# A nanobody against the helical face of an LXG domain

A helical surface poses a particular chemical problem. Its backbone hydrogen bonds are largely satisfied internally, so a binder must recognise side chains, covering the nonpolar ones while leaving their polar neighbours either water or a new partner. The target here, the LXG domain of a WXG superfamily protein from Butyrivibrio, presented such a surface, with aliphatic groups set among threonines, amides and a lysine.

Target sequence: MISNELKGELQNEIKILYQNYEQEAIKAYMPLIKALTNAVLPYTATGGKEIQNIIQGIQNGVEAYKHTDIIGMADALATALININERQWKV

Starting nanobody (VHH): EVQLVESGGGLVQTGDSLRLSCAASGSGLEIIVMAWFRQAPGKQRELVARVSDDDSTLYADFAKVRFTISRDTAKQTVYLQMSSLRPEDTAVYYCAVIINFNLYWGQGTQVTVSS

Computed backbone of the complex, before any changes:
């Protein structure tokens, strides 16, 4: 189960990125990507479409970060968050 | 390129201890997370424990008391210390590592706990 705290952090980062608060958003981005990666790891063995999409979002976000692509960074997290909300979280 | 080498499995008795090791080979690796999973016969592979690059840990409920995950950063190695082993711990144990945000799996090592 992805925590409500992490979901809230994702929502806030997406908001800041779309509001073009670039300096604040860049500082928080990679720590959040790491947190998401750690939270998703337990579910990678059993997979599923939503988990694959979250992983793709993580990878896309890392790539966008390397290029300072602020919209791409926000889009990647938004995609991940959509799939987090659509997944029925099983053990 | 990147290879994971697991060791330490085997056949043991109920109540025994066992230590698993998994070393990541390669240089320039940004290791984000190192983890152990297990797969018992007829069951899906499940997380046992993981340790992040800031040393924070997460354990499955069955592992919280009896198992300890640790890492040696200089050796790029993760360990799983298993104590008070029970027959239900019988499984293939897999190392999993996230390097540069990519997931890598070891080949697995068998742990068999007899009653």
């Amino acid at each position: 189960m992805i925590s409500n705290e992490l979901k809230g952090e994702l929502q806030n980062e997406i908001k800041i990125l779309y509001q073009n608060y670039e300096q604040e958003a860049i500082k928080a981005y990679m720590p959040l990507i790491k947190a998401l990666t750690n939270a998703v790891l337990p579910y990678t063995a059993t997979g599923g479409k939503e988990i694959q999409n979250i992983i793709q979002g993580i990878q896309n976000g890392v790539e966008a970060y390397k290029h300072t692509d602020i919209i791409g960074m926000a889009d990647a997290l938004a995609t991940a968050l959509i799939n987090i909300n659509e997944r029925q979280w099983k053990v | 390129e990147v290879q994971l080498v697991e060791s330490g499995g085997g056949l043991v008795q109920t109540g025994d201890s066992l230590r698993l090791s998994c070393a990541a080979s390669g240089s320039g690796l940004e290791i984000i997370v190192m983890a152990w999973f297990r797969q018992a016969p007829g069951k899906q592979r499940e997380l046992v424990a993981r340790v992040s690059d800031d040393d924070s840990t997460l354990y499955a409920d069955f592992a919280k008391v009896r198992f300890t995950i640790s890492r040696d950063t200089a050796k790029q190695t993760v360990y799983l210390q298993m104590s008070s082993l029970r027959p239900e711990d019988t499984a293939v144990y897999y190392c999993a590592v996230i390097i540069n945000f990519n997931l890598y799996w070891g080949q697995g090592t068998q742990v068999t706990v007899s009653s």

Numbering runs sequentially along each chain and follows no antibody convention. All structures and binding changes were computed rather than measured, and reflect how a predictive model judged each variant's interface.

In the starting model, the binder's CDR3 lay against target residues including M30, I33, T37 and V62, while CDR1 and CDR2 met target K34, N38 and L41. Binder framework residues F37, Q44, R45, L47 and W105 covered the target's L41, P42, A45 and T46. Each design was made by mutating the running best, initially this nanobody.

## The CDR1 and CDR3 contacts

The first design carried V33F in CDR1, where valine had rested against target L41. The mutation was predicted to be tolerated, with no clear gain, and was not kept. Phenylalanine lay against target K34, T37 and N38 instead, and binder S52 switched its hydrogen bond from target N38 to K34. Binder F37 and R50 each lost some packing, so gains and losses may have cancelled.

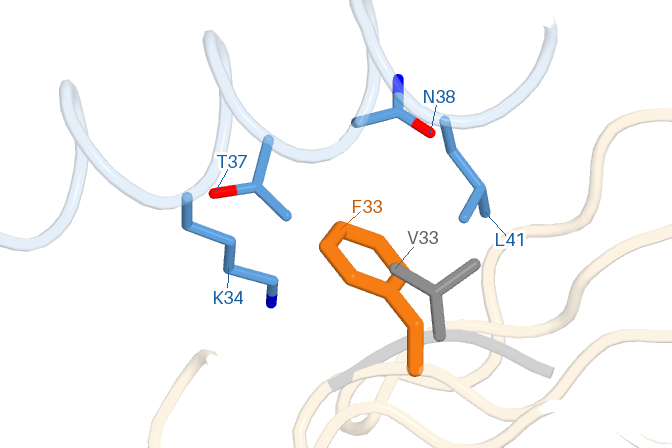
V33F beside target K34, T37, N38 and L41, with the old side chain gray, the new one orange and target residues blue. Throughout, dashed lines are the polar contacts of just the one model drawn; the discussion ignores those that don't recur across predictions.

N102H and L103Q came together in CDR3, where the asparagine had hydrogen-bonded to target Q59 and the leucine had touched target T44. The modelled interface improved, and this became the running best. H102 and Q103 each combined packing with a hydrogen bond, to Q59 and T44 respectively. The backbone of binder F101 also bonded to Q59, although binder F37 lost contact with target P42. Better pairing of the target's polar groups probably helped, but neither mutation could be credited alone.

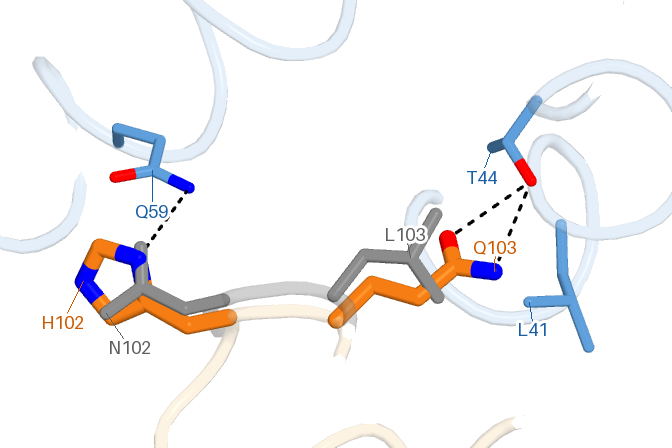
N102H and L103Q with target L41, T44 and Q59.

F101I replaced a CDR3 ring that had nestled among target M30, I33, K34, T37, I58 and V62. This design was a far poorer predicted binder and was discarded. The model could no longer place the nanobody with confidence. A smaller, branched side chain probably could not span the broad, largely nonpolar patch.

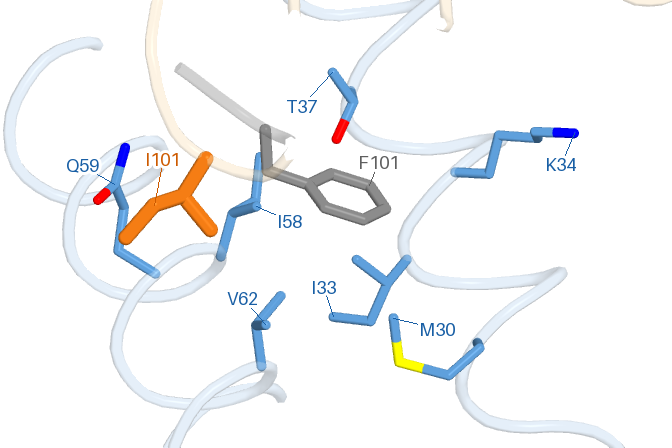
F101I, superimposed on the earlier design's pose, with target M30, I33, K34, T37, I58, Q59 and V62.

In CDR1, I32N changed an isoleucine that had leaned on target K34. It was predicted to be severely damaging, so isoleucine stayed. No reliable binding geometry emerged. A short amide may have been a poor substitute for hydrocarbon, either beside the lysine's methylene groups or within the loop itself.

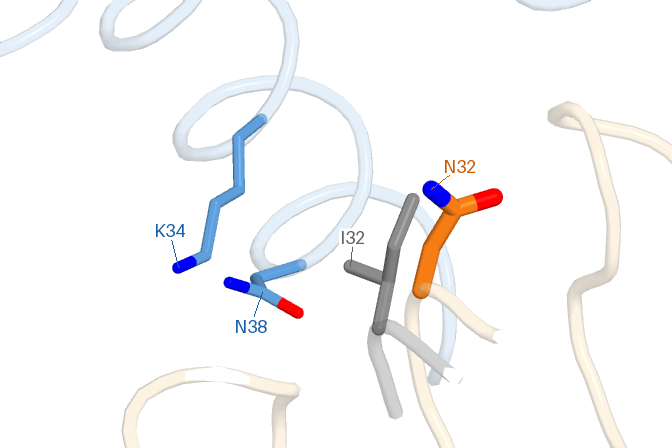
I32N near target K34 and N38.

F101W enlarged the ring that contacted target M30, I33, K34, T37, I58 and V62. The result was a better predicted binder and the new running best. Tryptophan retained the backbone hydrogen bond to target Q59 and all those neighbours except I58, so the gain did not come from additional partners. Taken with F101I, it suggested that this patch suited a broad aromatic face.

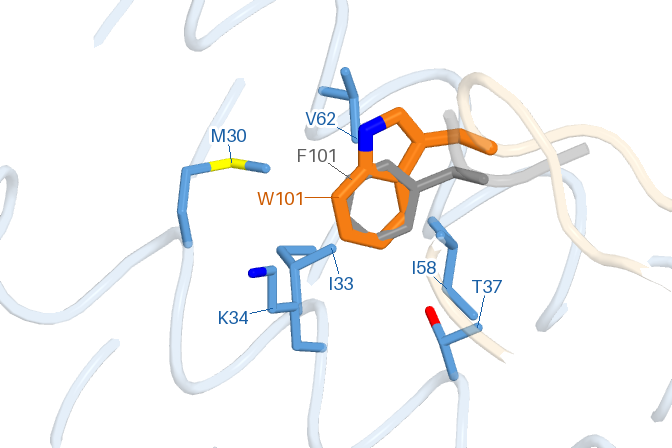
F101W among target M30, I33, K34, T37, I58 and V62.

## Along the target helix from K34 to T44

The next design combined L58W in CDR2 with I98L in CDR3. L58 had only grazed target P42, whereas I98 had sat against target T37 and L41. The modelled interface deteriorated, and neither mutation was kept. W58 found no lasting partner, and L98 merely brushed T37. Binder V33 lost target L41 while binder L47 gained it, and W101 traded packing against target K34 for a hydrogen bond to T37. Leucine's different branching may have disturbed the fit, though W58 could also have contributed.

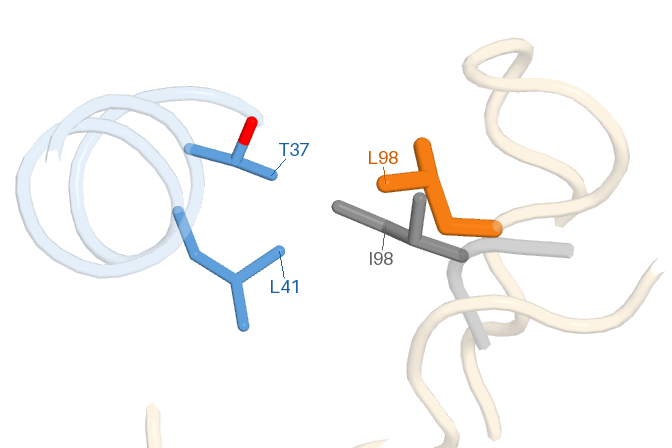
I98L with target T37 and L41.

D53Q and Q103F altered two polar contacts: the aspartate's salt bridge and packing with target K34, and the glutamine's hydrogen bond and packing with target T44. Together they were predicted to be highly damaging and were dropped. The complex was too uncertain for contacts to be assigned. Glutamine lacks the charge for a salt bridge, and phenylalanine puts a bulky ring in place of an amide, so either might have been responsible.

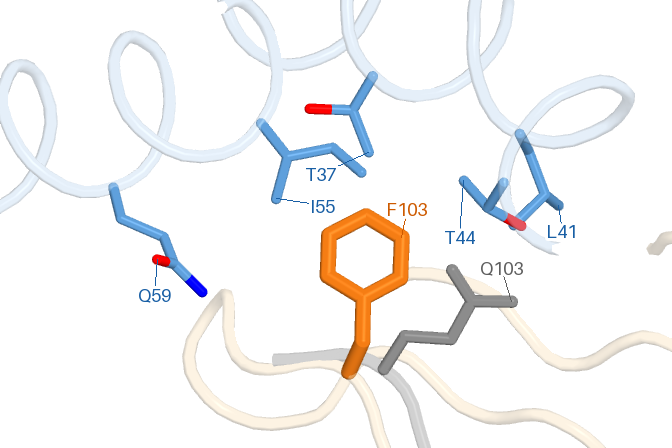
Q103F with target T37, L41, T44, I55 and Q59.

Q103T alone replaced the glutamine that touched and hydrogen-bonded to target T44. The modelled interface deteriorated sharply, leaving the running best unchanged. No dependable placement was found. A lost hydrogen bond seemed an incomplete explanation, because the starting leucine had packed here without one. More likely, threonine was too short, or its branch at the β-carbon, next to the backbone, fitted badly.

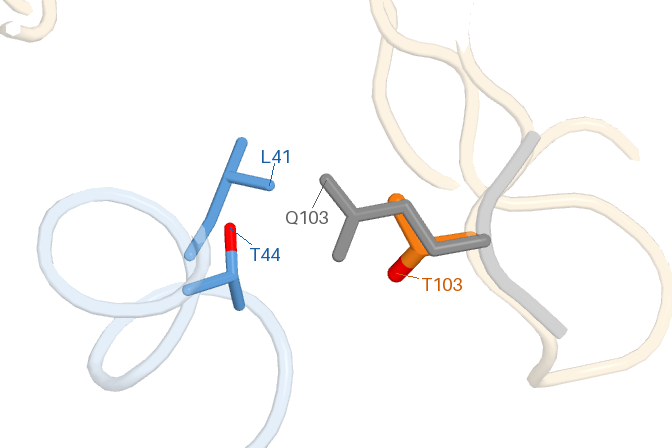
Q103T beside target L41 and T44.

R50N shortened a CDR2 arginine that had stretched across target N38 and L41. A much poorer predicted binder resulted, and arginine was retained. Asparagine still touched L41 but no longer reached N38, suggesting that the long side chain was valuable for covering both.

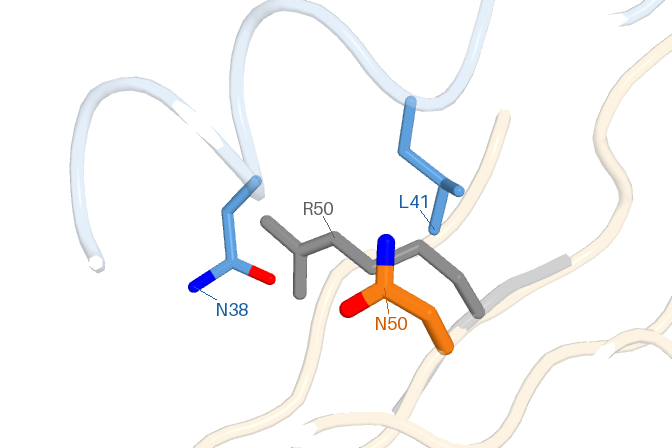
R50N with target N38 and L41.

R50N then appeared with Q103V, changing both the arginine over target N38 and L41 and the glutamine bonded to target T44. The pair was predicted to be strongly damaging and was not adopted. The model settled on no convincing arrangement. R50N might have sufficed for this, so valine's own effect remained unknown, although it shares threonine's short, branched shape.

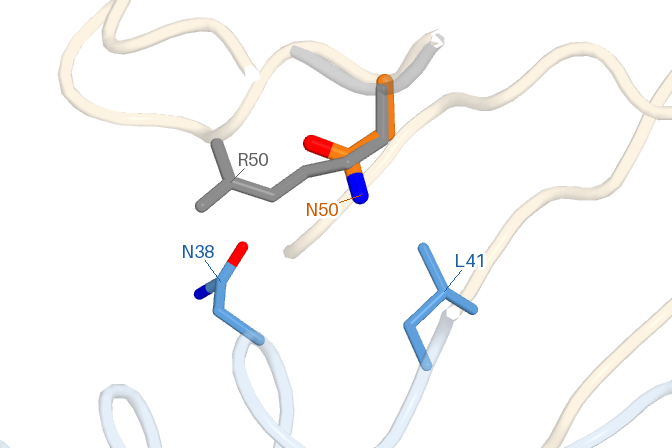
R50N, overlaid on the earlier design's pose, with target N38 and L41.

Within CDR2, S52L and L58D replaced a serine hydrogen-bonded to target N38 and a leucine in glancing contact with target P42. The modelled interface deteriorated greatly, and both were rejected. The nanobody's position became uncertain. Leucine may have crowded the space beside N38, or the new carboxylate may have been poorly accommodated; the design did not separate these possibilities.

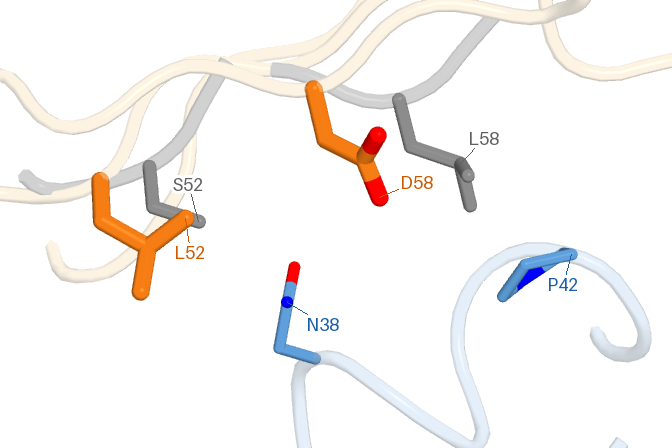
S52L and L58D with target N38 and P42.

## Around target T37, N38 and their neighbours

I98V trimmed one carbon from the CDR3 side chain lying against target T37 and L41. It was predicted to be advantageous and entered the running best. Valine kept T37 and gave up L41, so the contacts alone did not explain the gain. Perhaps less bulk, with the same β-branching, let neighbouring residues settle more comfortably.

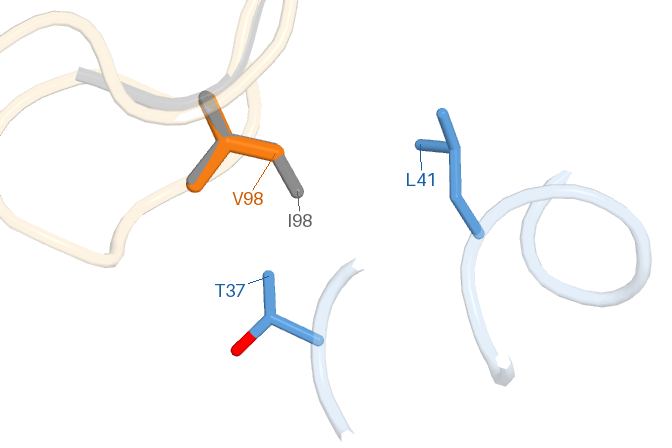
I98V beside target T37 and L41.

V98L lengthened that side chain, which now touched only target T37. The design was a far poorer predicted binder, and valine stayed. It yielded no trustworthy complex to inspect. Since isoleucine, of the same size, had been accommodated, shape was the likelier cause: leucine branches farther from the backbone. This also fitted the earlier result for L58W with I98L.

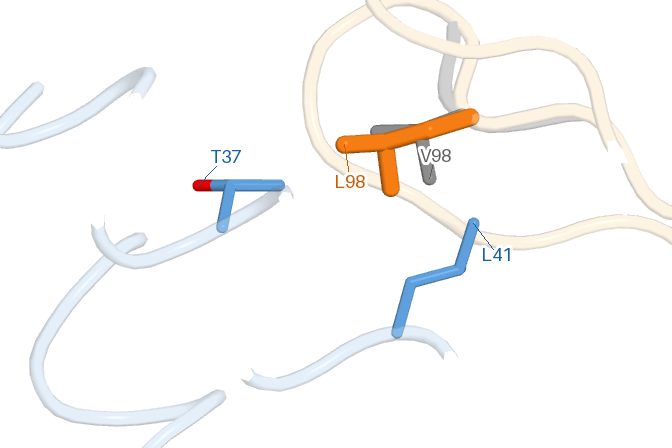
V98L beside target T37 and L41.

S52A removed the CDR2 hydroxyl that hydrogen-bonded to target N38. The modelled interface held about level, and the running best kept serine. Alanine made only faint contact with N38, and binder R50 also lost a hydrogen bond to that residue. These bonds apparently contributed little net benefit, perhaps because water could replace them.

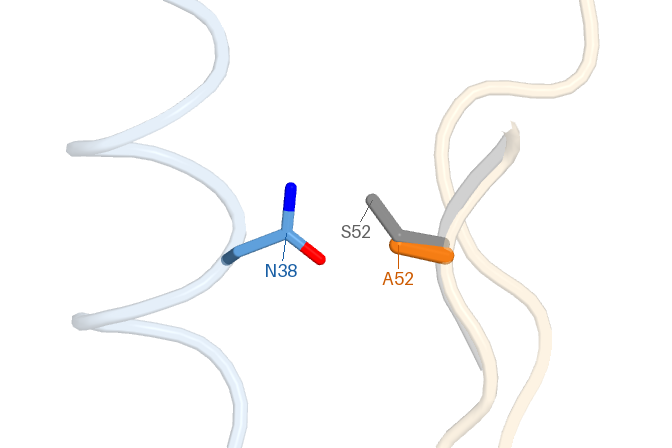
S52A next to target N38.

D53Y and Q103T exchanged the aspartate salt-bridged to target K34 and the glutamine bonded to target T44. The combination was predicted to be very damaging and was set aside. No binding mode could be assigned with confidence. Because Q103T had been so costly alone, the result said little about tyrosine or the salt bridge.

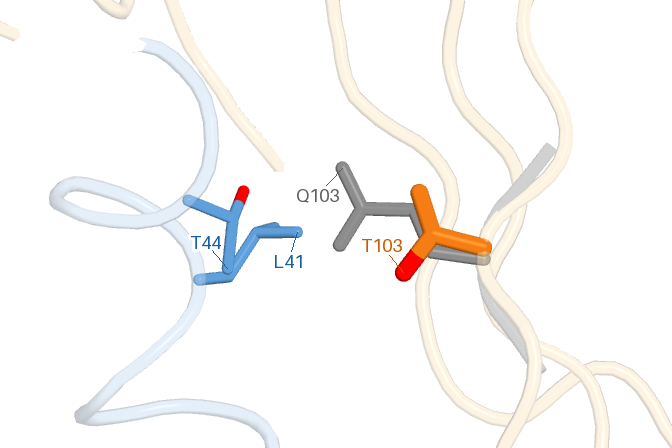
Q103T, placed on the earlier design's pose, with target L41 and T44.

I32Q changed the CDR1 isoleucine, which by then only skimmed target T37. This gave a poorer predicted binder and was not carried forward. Glutamine made no consistent target contact, although binder W101 gained packing against target T37 and binder H102 against target Q59. The contacts did not account for the decline. With both amides disfavoured here, isoleucine may have helped to support the loop's shape.

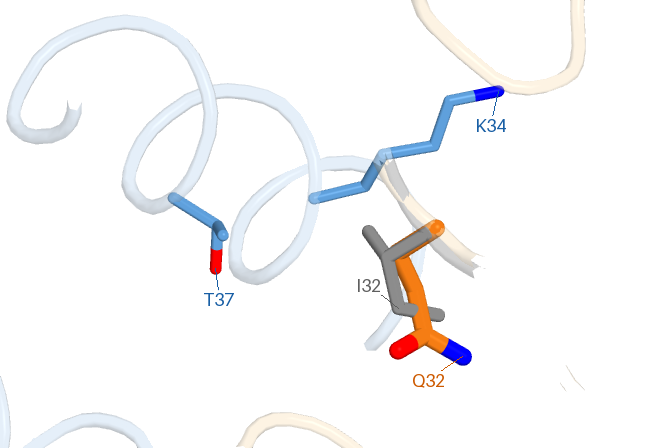
I32Q near target K34 and T37.

## The interface as a whole

The overall best design carried I98V, F101W, N102H and L103Q, all in CDR3. It was a far better predicted binder than the starting nanobody, although confidence in its modelled interface was moderate.

Final sequence: EVQLVESGGGLVQTGDSLRLSCAASGSGLEIIVMAWFRQAPGKQRELVARVSDDDSTLYADFAKVRFTISRDTAKQTVYLQMSSLRPEDTAVYYCAVVINWHQYWGQGTQVTVSS

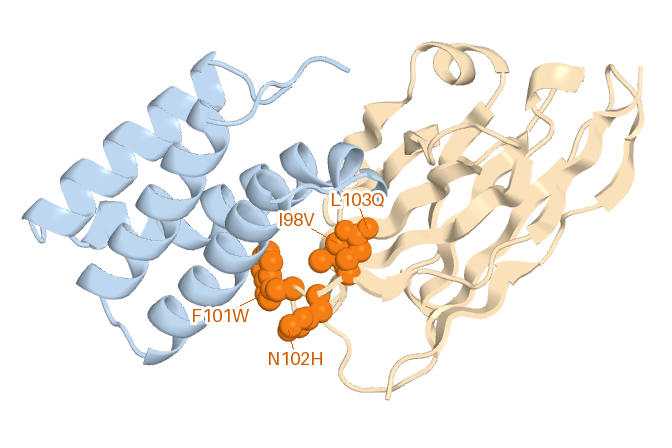
The whole final complex, with the target pale blue, the binder pale orange and the side chains of I98V, F101W, N102H and L103Q as orange spheres.

The predictions favoured a broad aromatic side chain at binder position 101, with tryptophan the best tried, over target M30, I33, K34 and V62. They favoured compact, β-branched valine at 98 against target T37, and the H102 and Q103 pair for hydrogen bonds to target Q59 and T44. Outside CDR3, they preferred a long arginine at 50 across target N38 and L41, and nonpolar isoleucine at 32. Serine or alanine served at 52, and phenylalanine offered no gain over valine at 33. The salt bridge from binder D53 to target K34 persisted, as did the framework's cover of target L41, P42, A45 and T46, though neither was tested in isolation.

On these predictions, the substitutions to avoid in the binder were isoleucine at 101, leucine at 98, threonine at 103, asparagine at 50 and either amide at 32.